# Fitting an antibody Fv to the chaperone CesT

The target is the Tir chaperone protein CesT from Variovorax, possibly a single domain of it. The site lies mainly on two helical stretches and the strands beside them.

Target sequence: MSEARSPWREQFIDLALELRRQAGKPAASFQDAPDAPIGMKFHLDGVLFQVTHLDGTGTAADRFLLRCHFGPMPADQMDDALEQALSLNLGMARSGSGVLGIDESLDHLVYSCFVSLRGATHENISEALGDLARLAHEWRAAHAVTLH

Starting antibody Fv: VH: DVQLQESGPSLVKPSQTLSLTCSVTGDSRSARGMSWIRKFPGNRLEYMGYVVTPFFIDYNPSLKSRISITRDTSKNQYYLDLNSVTTEDTATYYCANLPYGYWGQGTLVTVSA VL: DIVLTQSPATLSVTPGNSVSLSCRASQSVSNHLHWYQQKSHESPRLLIKAASTLESGIPSRFSGSGSGTDFTLSINSVETEDFGMYFCQQKNFLLVTFGGGTKLEIK

The predicted pose of the binder on its target:
Amino acid sequence: MSEARSPWREQFIDLALELRRQAGKPAASFQDAPDAPIGMKFHLDGVLFQVTHLDGTGTAADRFLLRCHFGPMPADQMDDALEQALSLNLGMARSGSGVLGIDESLDHLVYSCFVSLRGATHENISEALGDLARLAHEWRAAHAVTLH
Amino acid sequence: DVQLQESGPSLVKPSQTLSLTCSVTGDSRSARGMSWIRKFPGNRLEYMGYVVTPFFIDYNPSLKSRISITRDTSKNQYYLDLNSVTTEDTATYYCANLPYGYWGQGTLVTVSA
Amino acid sequence: DIVLTQSPATLSVTPGNSVSLSCRASQSVSNHLHWYQQKSHESPRLLIKAASTLESGIPSRFSGSGSGTDFTLSINSVETEDFGMYFCQQKNFLLVTFGGGTKLEIK
Repeated sequence: MSEARSPWREQFIDLALELRRQAGKPAASFQDAPDAPIGMKFHLDGVLFQVTHLDGTGTAADRFLLRCHFGPMPADQMDDALEQALSLNLGMARSGSGVLGIDESLDHLVYSCFVSLRGATHENISEALGDLARLAHEWRAAHAVTLH
Repeated sequence: DVQLQESGPSLVKPSQTLSLTCSVTGDSRSARGMSWIRKFPGNRLEYMGYVVTPFFIDYNPSLKSRISITRDTSKNQYYLDLNSVTTEDTATYYCANLPYGYWGQGTLVTVSA
Repeated sequence: DIVLTQSPATLSVTPGNSVSLSCRASQSVSNHLHWYQQKSHESPRLLIKAASTLESGIPSRFSGSGSGTDFTLSINSVETEDFGMYFCQQKNFLLVTFGGGTKLEIK
């Protein structure tokens, strides 16, 4: 017998589909295995986001992984951008925030964090994603990054 | 239009926690997060940290785990806690939205026995 | 870490004369260098952003120049309301540092 979806997996699916709908994407129906990772990508204000629910049945099912693509690494400022990211990681480790890293397939600076589903609503998640998108645009402006 | 106001105690004893609040009035949705900055006697300015969302907060590494910055969106307030203060933490504390030029009035905090 | 060194520490000037204040960065900050004025008992006020762009409402006697590591704030024909502290500040994304300041005082 397959396991039923946890309430946390169902909450994640509802949140993800609502974020997709607000991004102007058509409604979609997703089938998944309860214990396999599921996720989706979308854009908000020209910023690429990925949300992933890693474990639908485990003790970490009450959270999802958020990735926010700040933008492509600046080739002419690479050393400075890397030093900045490492310095920010040191500060963010102390705050319990996420981490900055590089997505090797896109050569993007990416912010990754876990977000709790406890008390998560479409409204409070959408607000936080908008603030992260603004932060991504600040990073692009500081490094003169242009996206295509 | 955005206005910023710091509040909290003006006197704190050594080893205690300094706790300050930044209250935002006006259109806070146009603000791009909030920085805390302090000015020491002798006019040196130090960036302390920045918060943009409940899950994105950055600290100046020089503050060594003593600092905590949080945001309450429902109250339009930002909070600063600085633990284990010493007399060297005596300063005027500002909240600011850099680089947009919005600064609070500042609040002087003296750390002494 | 980027260090901003301002010179001179104190500058005495007679109103009507012109002055230049220096800010030197320990490594290139491109044009991400900003200038602030702070008078006694006031909050800092942004004067110049991005090395040379005059902020709205700031008198045209203020100007900024430079790029990379060497930056200058110029005040043409100093007025009595111009006396106070002047700070340079760099902001590369979230990481912010300030110069030590130049005090402009009446001669």

Nothing here has been measured: every structure and outcome comes from computational prediction.

Numbering is sequential along each chain. Antibody residues are marked heavy or light, and unmarked residues belong to the target. Each step mutates the baseline, the best design so far, and is judged against it.

## CDR-H2 and the light-chain loops

Step 1. What does heavy F56N + light Q27Y do, in CDR-H2 and CDR-L1?

Prediction: The modelled interface deteriorates. Heavy F56 rests against M92, Y111, L132 and L135, while light Q27 only grazes D80 and E83. The variant has no reliable pose. Losing a hydrophobic ring is a plausible cause, but this step cannot separate the two mutations.

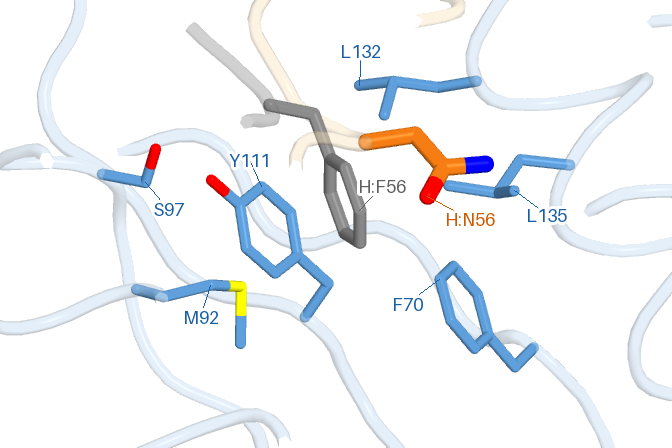
Heavy F56N overlaid on the baseline pose near M92, Y111, L132 and L135, with the old side chain gray, the new one orange and target residues blue. These views use one predicted model apiece and draw its polar contacts as dashes; only those that persist from model to model count as bonds in the text.

Step 2. How does heavy P54Q, in CDR-H2, fare?

Prediction: The modelled interface improves, and this becomes the baseline. Proline makes no consistent target contact, and glutamine just brushes A128, while light H32 loses its packing on A142. These contacts hardly explain the gain; removing proline may let the loop settle more comfortably.

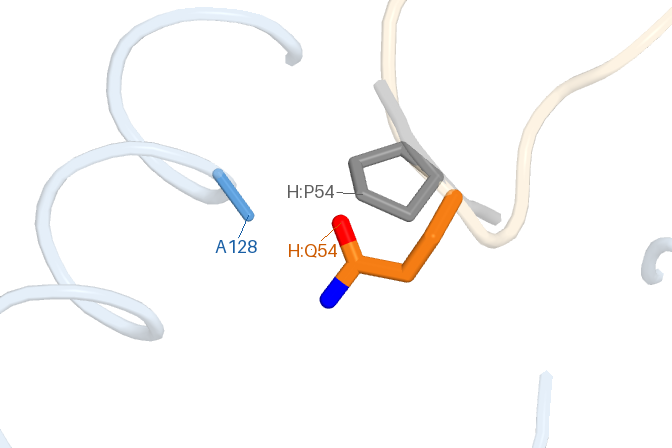
Heavy P54Q beside A128.

Step 3. What follows from light L95R, in CDR-L3?

Prediction: The modelled interface holds about level, so leucine stays. Its packing against Q84, S87 and L88 gives way to arginine hydrogen bonds with S87, including its backbone. Elsewhere, light K91 gains a salt bridge to E138 and heavy I57 loses a hydrogen bond to S95. Gains and losses appear to cancel.

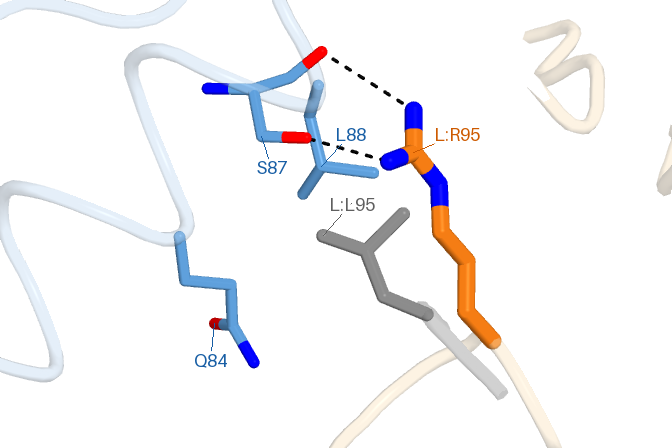
Light L95R with Q84, S87 and L88.

## The nonpolar surface around L88, L132 and L135

Step 4. What happens with heavy F56M?

Prediction: Here the modelled interface deteriorates. Methionine keeps the contacts with M92, Y111 and L135 but misses L132. It is hydrophobic too, yet a slim, flexible chain probably fills this space less well than a flat ring.

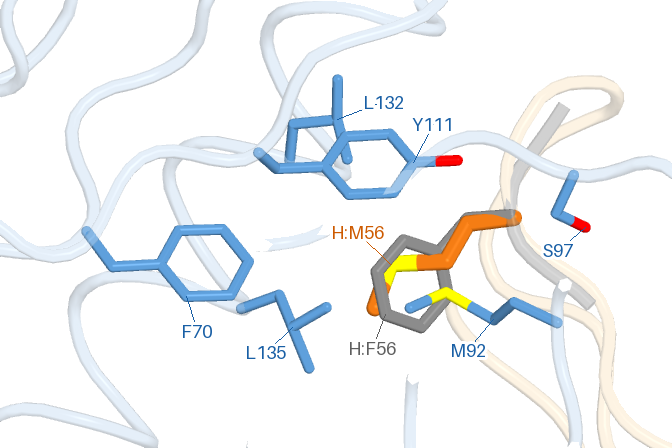
Heavy F56M among M92, Y111, L132 and L135.

Step 5. What is the effect of light F93Y, in CDR-L3?

Prediction: The modelled interface deteriorates sharply. Phenylalanine nestles among F70, Q84, L88, L135, E138 and W139, whereas the tyrosine variant cannot be placed with confidence. The added hydroxyl may lack both room and a hydrogen-bond partner in this largely nonpolar pocket.

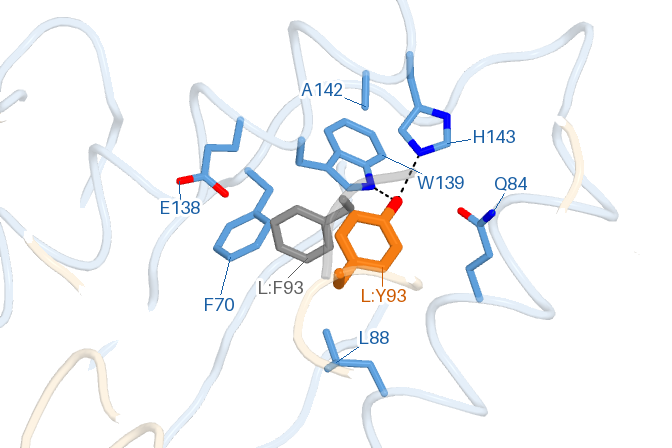
Light F93Y near F70, Q84, L88, E138 and W139.

Step 6. How does heavy F56H compare?

Prediction: A large deterioration of the modelled interface follows, leaving no dependable pose. Histidine retains a flat ring, but it is smaller and polar, which likely suits M92, L132 and L135 poorly.

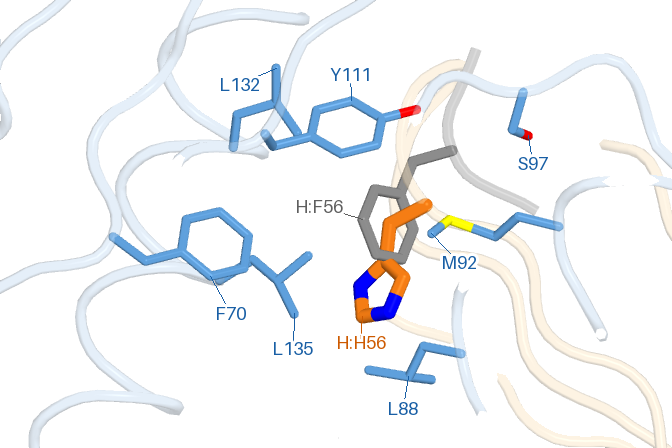
Heavy F56H overlaid on the baseline pose near M92, Y111, L132 and L135.

Step 7. What comes of heavy F55V, in CDR-H2?

Prediction: The modelled interface deteriorates greatly. Phenylalanine lies against L66, C113, V115, A128 and L132, with a backbone hydrogen bond to Y111. With valine the pose is uncertain. Its short side chain, branched next to the backbone, may fill this groove poorly.

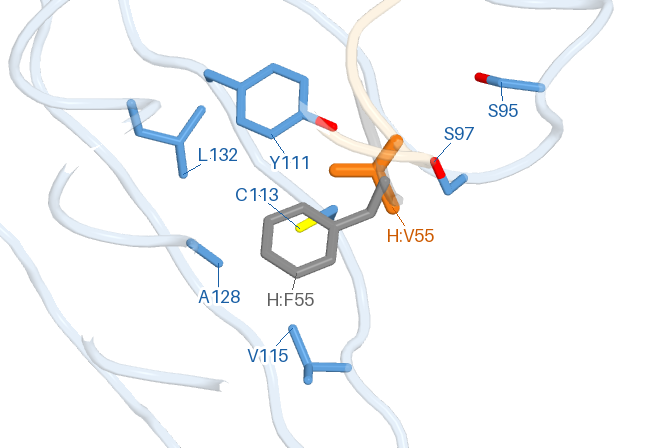
Heavy F55V near Y111, C113, V115, A128 and L132.

Step 8. What does light L94E do in CDR-L3?

Prediction: The modelled interface deteriorates severely, and no convincing pose emerges. Light L94 touches L88 and L135. Glutamate there would presumably give up water without finding a positive charge to pair with.

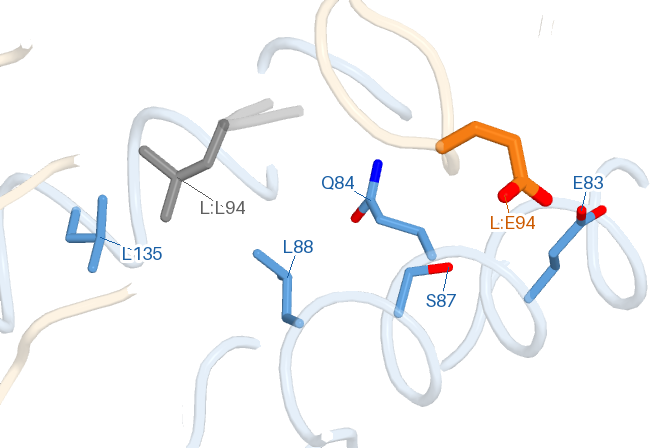
Light L94E overlaid on the baseline pose near L88 and L135.

Step 9. What about heavy F56S?

Prediction: The modelled interface deteriorates markedly, with no trustworthy pose. Small, polar serine would probably leave empty most of the space that the ring fills among M92, Y111, L132 and L135.

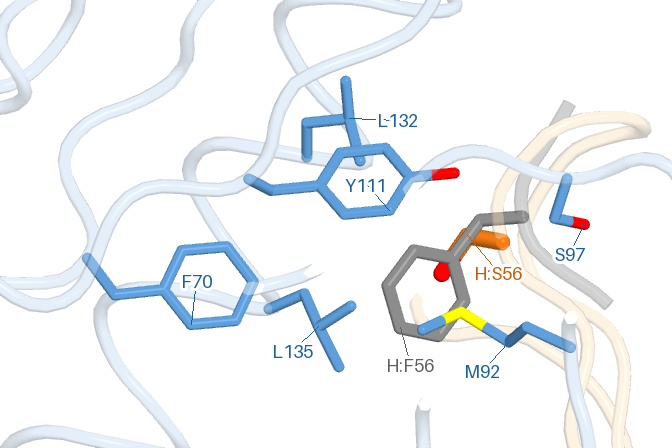
Heavy F56S overlaid on the baseline pose near M92, Y111, L132 and L135.

Step 10. How does heavy T53V, in CDR-H2, turn out?

Prediction: The modelled interface deteriorates steeply. Threonine sits against A128 and L132, and the valine variant has no settled pose. The contacts do not explain this, since valine is similar in size and should suit such neighbours. The hydroxyl may help shape the loop.

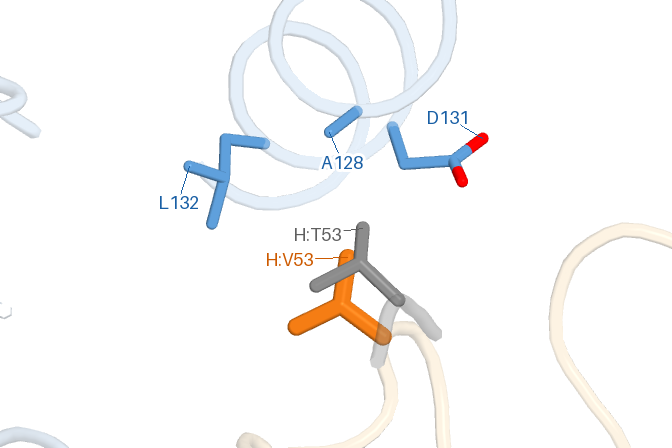
Heavy T53V with A128, D131 and L132.

## The strand-side groove and the helical rim

Step 11. What results from heavy F55L + light N92H, in CDR-H2 and CDR-L3?

Prediction: The modelled interface improves greatly, and both mutations enter the baseline. Heavy L55 keeps the Y111 hydrogen bond and the packing on V115, A128 and L132, giving up L66 and C113. Light H92 retains asparagine's backbone hydrogen bond to Q84. It also lies against A142 and H143 and hydrogen-bonds to the A142 backbone, as light H32 ceases to do. This step alone cannot divide the credit.

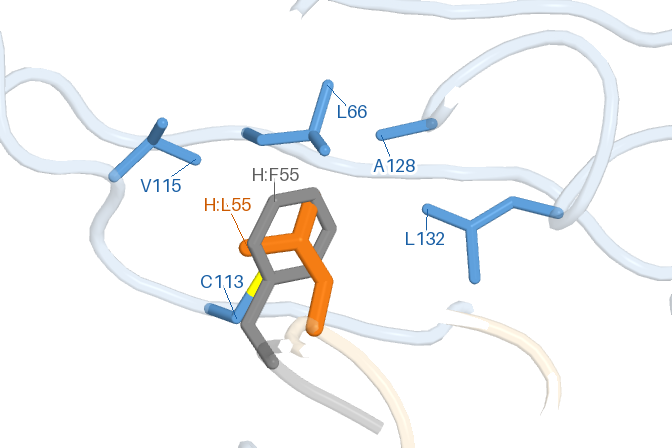
Heavy F55L among L66, C113, V115, A128 and L132.

Step 12. What does heavy L55F do, with light H92 in place?

Prediction: The modelled interface deteriorates sharply, so leucine matters in this setting. The ring keeps the Y111 hydrogen bond and picks up C113 and I125, but both it and heavy T53 lose L132. With valine also faring poorly, the groove seems to favor leucine's intermediate size and shape.

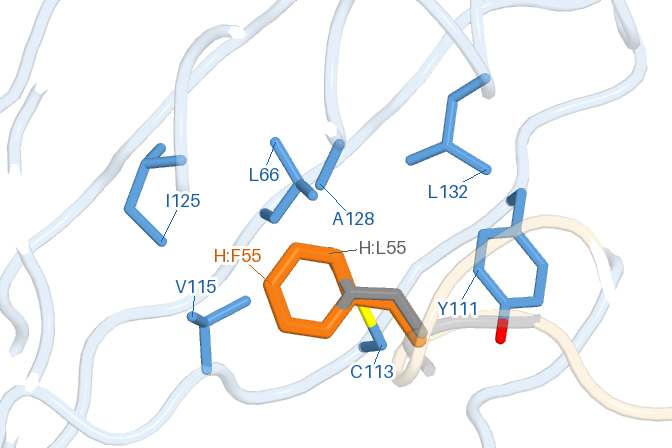
Heavy L55F with C113, V115, I125, A128 and L132.

Step 13. What is the outcome of heavy F56D?

Prediction: Deterioration of the modelled interface is severe, and the pose is unresolved. Aspartate removes the ring from M92, Y111, L132 and L135 and would bury a charge there. Like the other substitutions at this position, it probably cannot match phenylalanine's broad nonpolar surface.

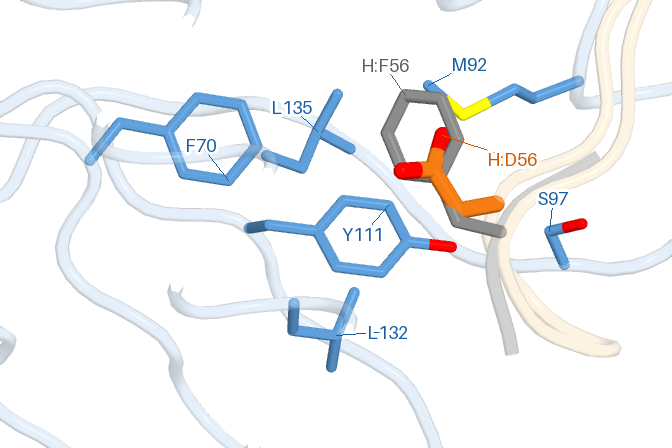
Heavy F56D overlaid on the baseline pose near M92, Y111, L132 and L135.

## The flanks of CDR-H2 and the neighbouring pockets

Step 14. What changes with heavy D58L, in CDR-H2?

Prediction: The modelled interface improves, giving a new baseline. Aspartate touches L88; leucine covers both L88 and G91. Heavy Y59 gains a backbone-to-backbone hydrogen bond with G91, although light L94 loses L88. A nonpolar side chain likely suits this patch better than a charge and may help the backbones meet.

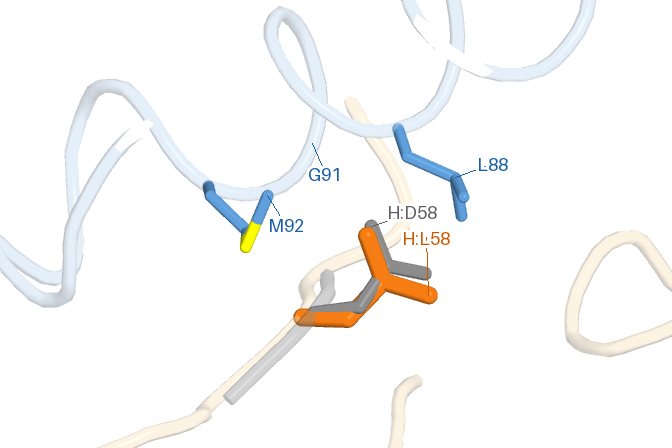
Heavy D58L beside L88, G91 and M92.

Step 15. Where does heavy Y50E, in CDR-H2, lead?

Prediction: The modelled interface deteriorates. Tyrosine leans on L135, while glutamate makes no lasting target contact. Heavy V52 shifts from D131 to L135, and heavy T53 and heavy F56 both lose L132. The ring may brace the loop as well as cover L135.

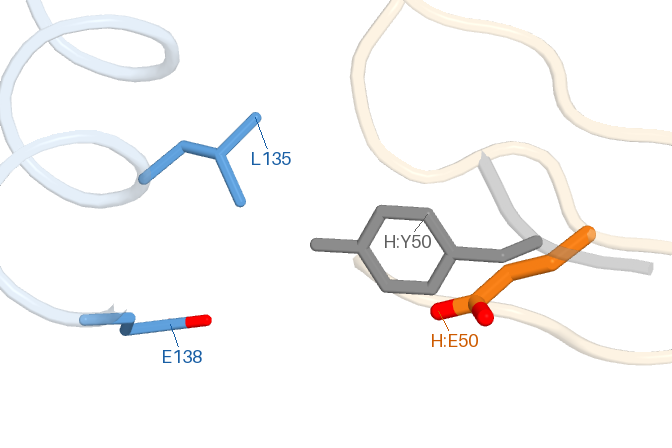
Heavy Y50E near L135 and E138.

Step 16. What does heavy V52L do in CDR-H2?

Prediction: The modelled interface is essentially unchanged, and valine stays. Leucine keeps the D131 contact and adds L132 and L135, but heavy T53 loses L132 and heavy Y50 loses L135. The larger side chain seems mostly to take over its neighbours' work.

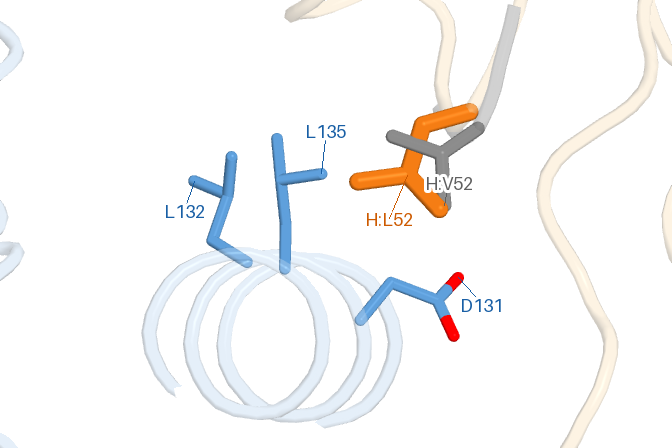
Heavy V52L with D131, L132 and L135.

Step 17. How does heavy L55V + light F93Y fare?

Prediction: The modelled interface deteriorates greatly, and the baseline stands. Heavy V55 keeps Y111, V115 and L132, exchanging A128 for C113. Light Y93 loses F70, L88, L135, E138 and W139 and lies against D80, Q84 and H143, apparently outside the pocket. Each residue also fared poorly alone on an earlier baseline, so both may contribute.

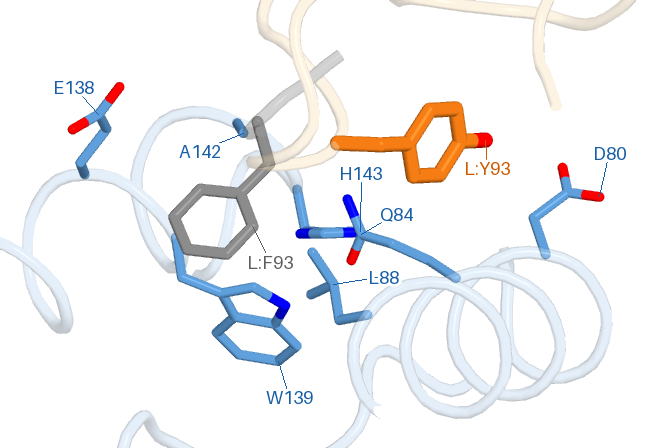
Light F93Y with D80, Q84, L88, W139 and H143.

## The whole interface

The best design carries heavy P54Q + heavy F55L + heavy D58L + light N92H. Its modelled interface is greatly improved over the start and is predicted with confidence.

Final antibody Fv: VH: DVQLQESGPSLVKPSQTLSLTCSVTGDSRSARGMSWIRKFPGNRLEYMGYVVTQLFILYNPSLKSRISITRDTSKNQYYLDLNSVTTEDTATYYCANLPYGYWGQGTLVTVSA VL: DIVLTQSPATLSVTPGNSVSLSCRASQSVSNHLHWYQQKSHESPRLLIKAASTLESGIPSRFSGSGSGTDFTLSINSVETEDFGMYFCQQKHFLLVTFGGGTKLEIK

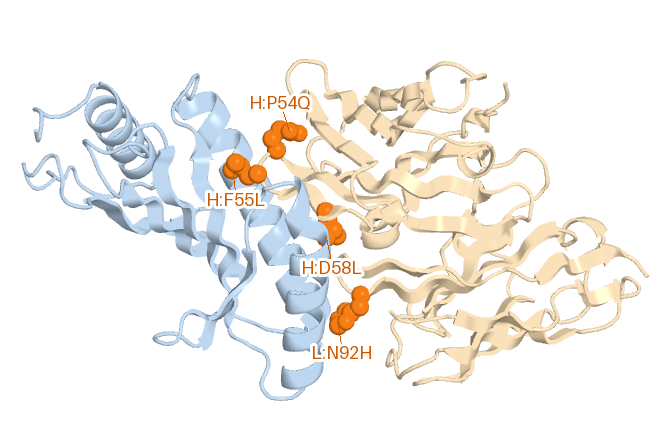
The whole final complex, with the target pale blue, the binder pale orange and side chains that differ from the start as orange spheres.

The predictions favor a closely fitted hydrophobic core built from CDR-H2 and CDR-L3. Heavy 56 calls for phenylalanine against M92, Y111, L132 and L135, and light 93 for phenylalanine in the pocket by F70 and W139. Leucine suits heavy 55 beside V115 and L132, heavy 58 over L88 and G91, and light 94 against L135.

Around this core, they favor tyrosine at heavy 50, threonine at heavy 53 and glutamine over proline at heavy 54. Light H92 reaches A142 and H143, though its separate benefit is untested. Salt bridges from heavy R32 and heavy R71 to D131, and backbone hydrogen bonds from heavy I57 and heavy Y59, complete the modelled interface. Heavy 52 tolerates leucine and light 95 arginine, without gain.

The predictions argue against acidic side chains on the nonpolar surface, smaller or polar replacements at heavy 56, valine at heavy 53 or heavy 55, and an added hydroxyl at light 93.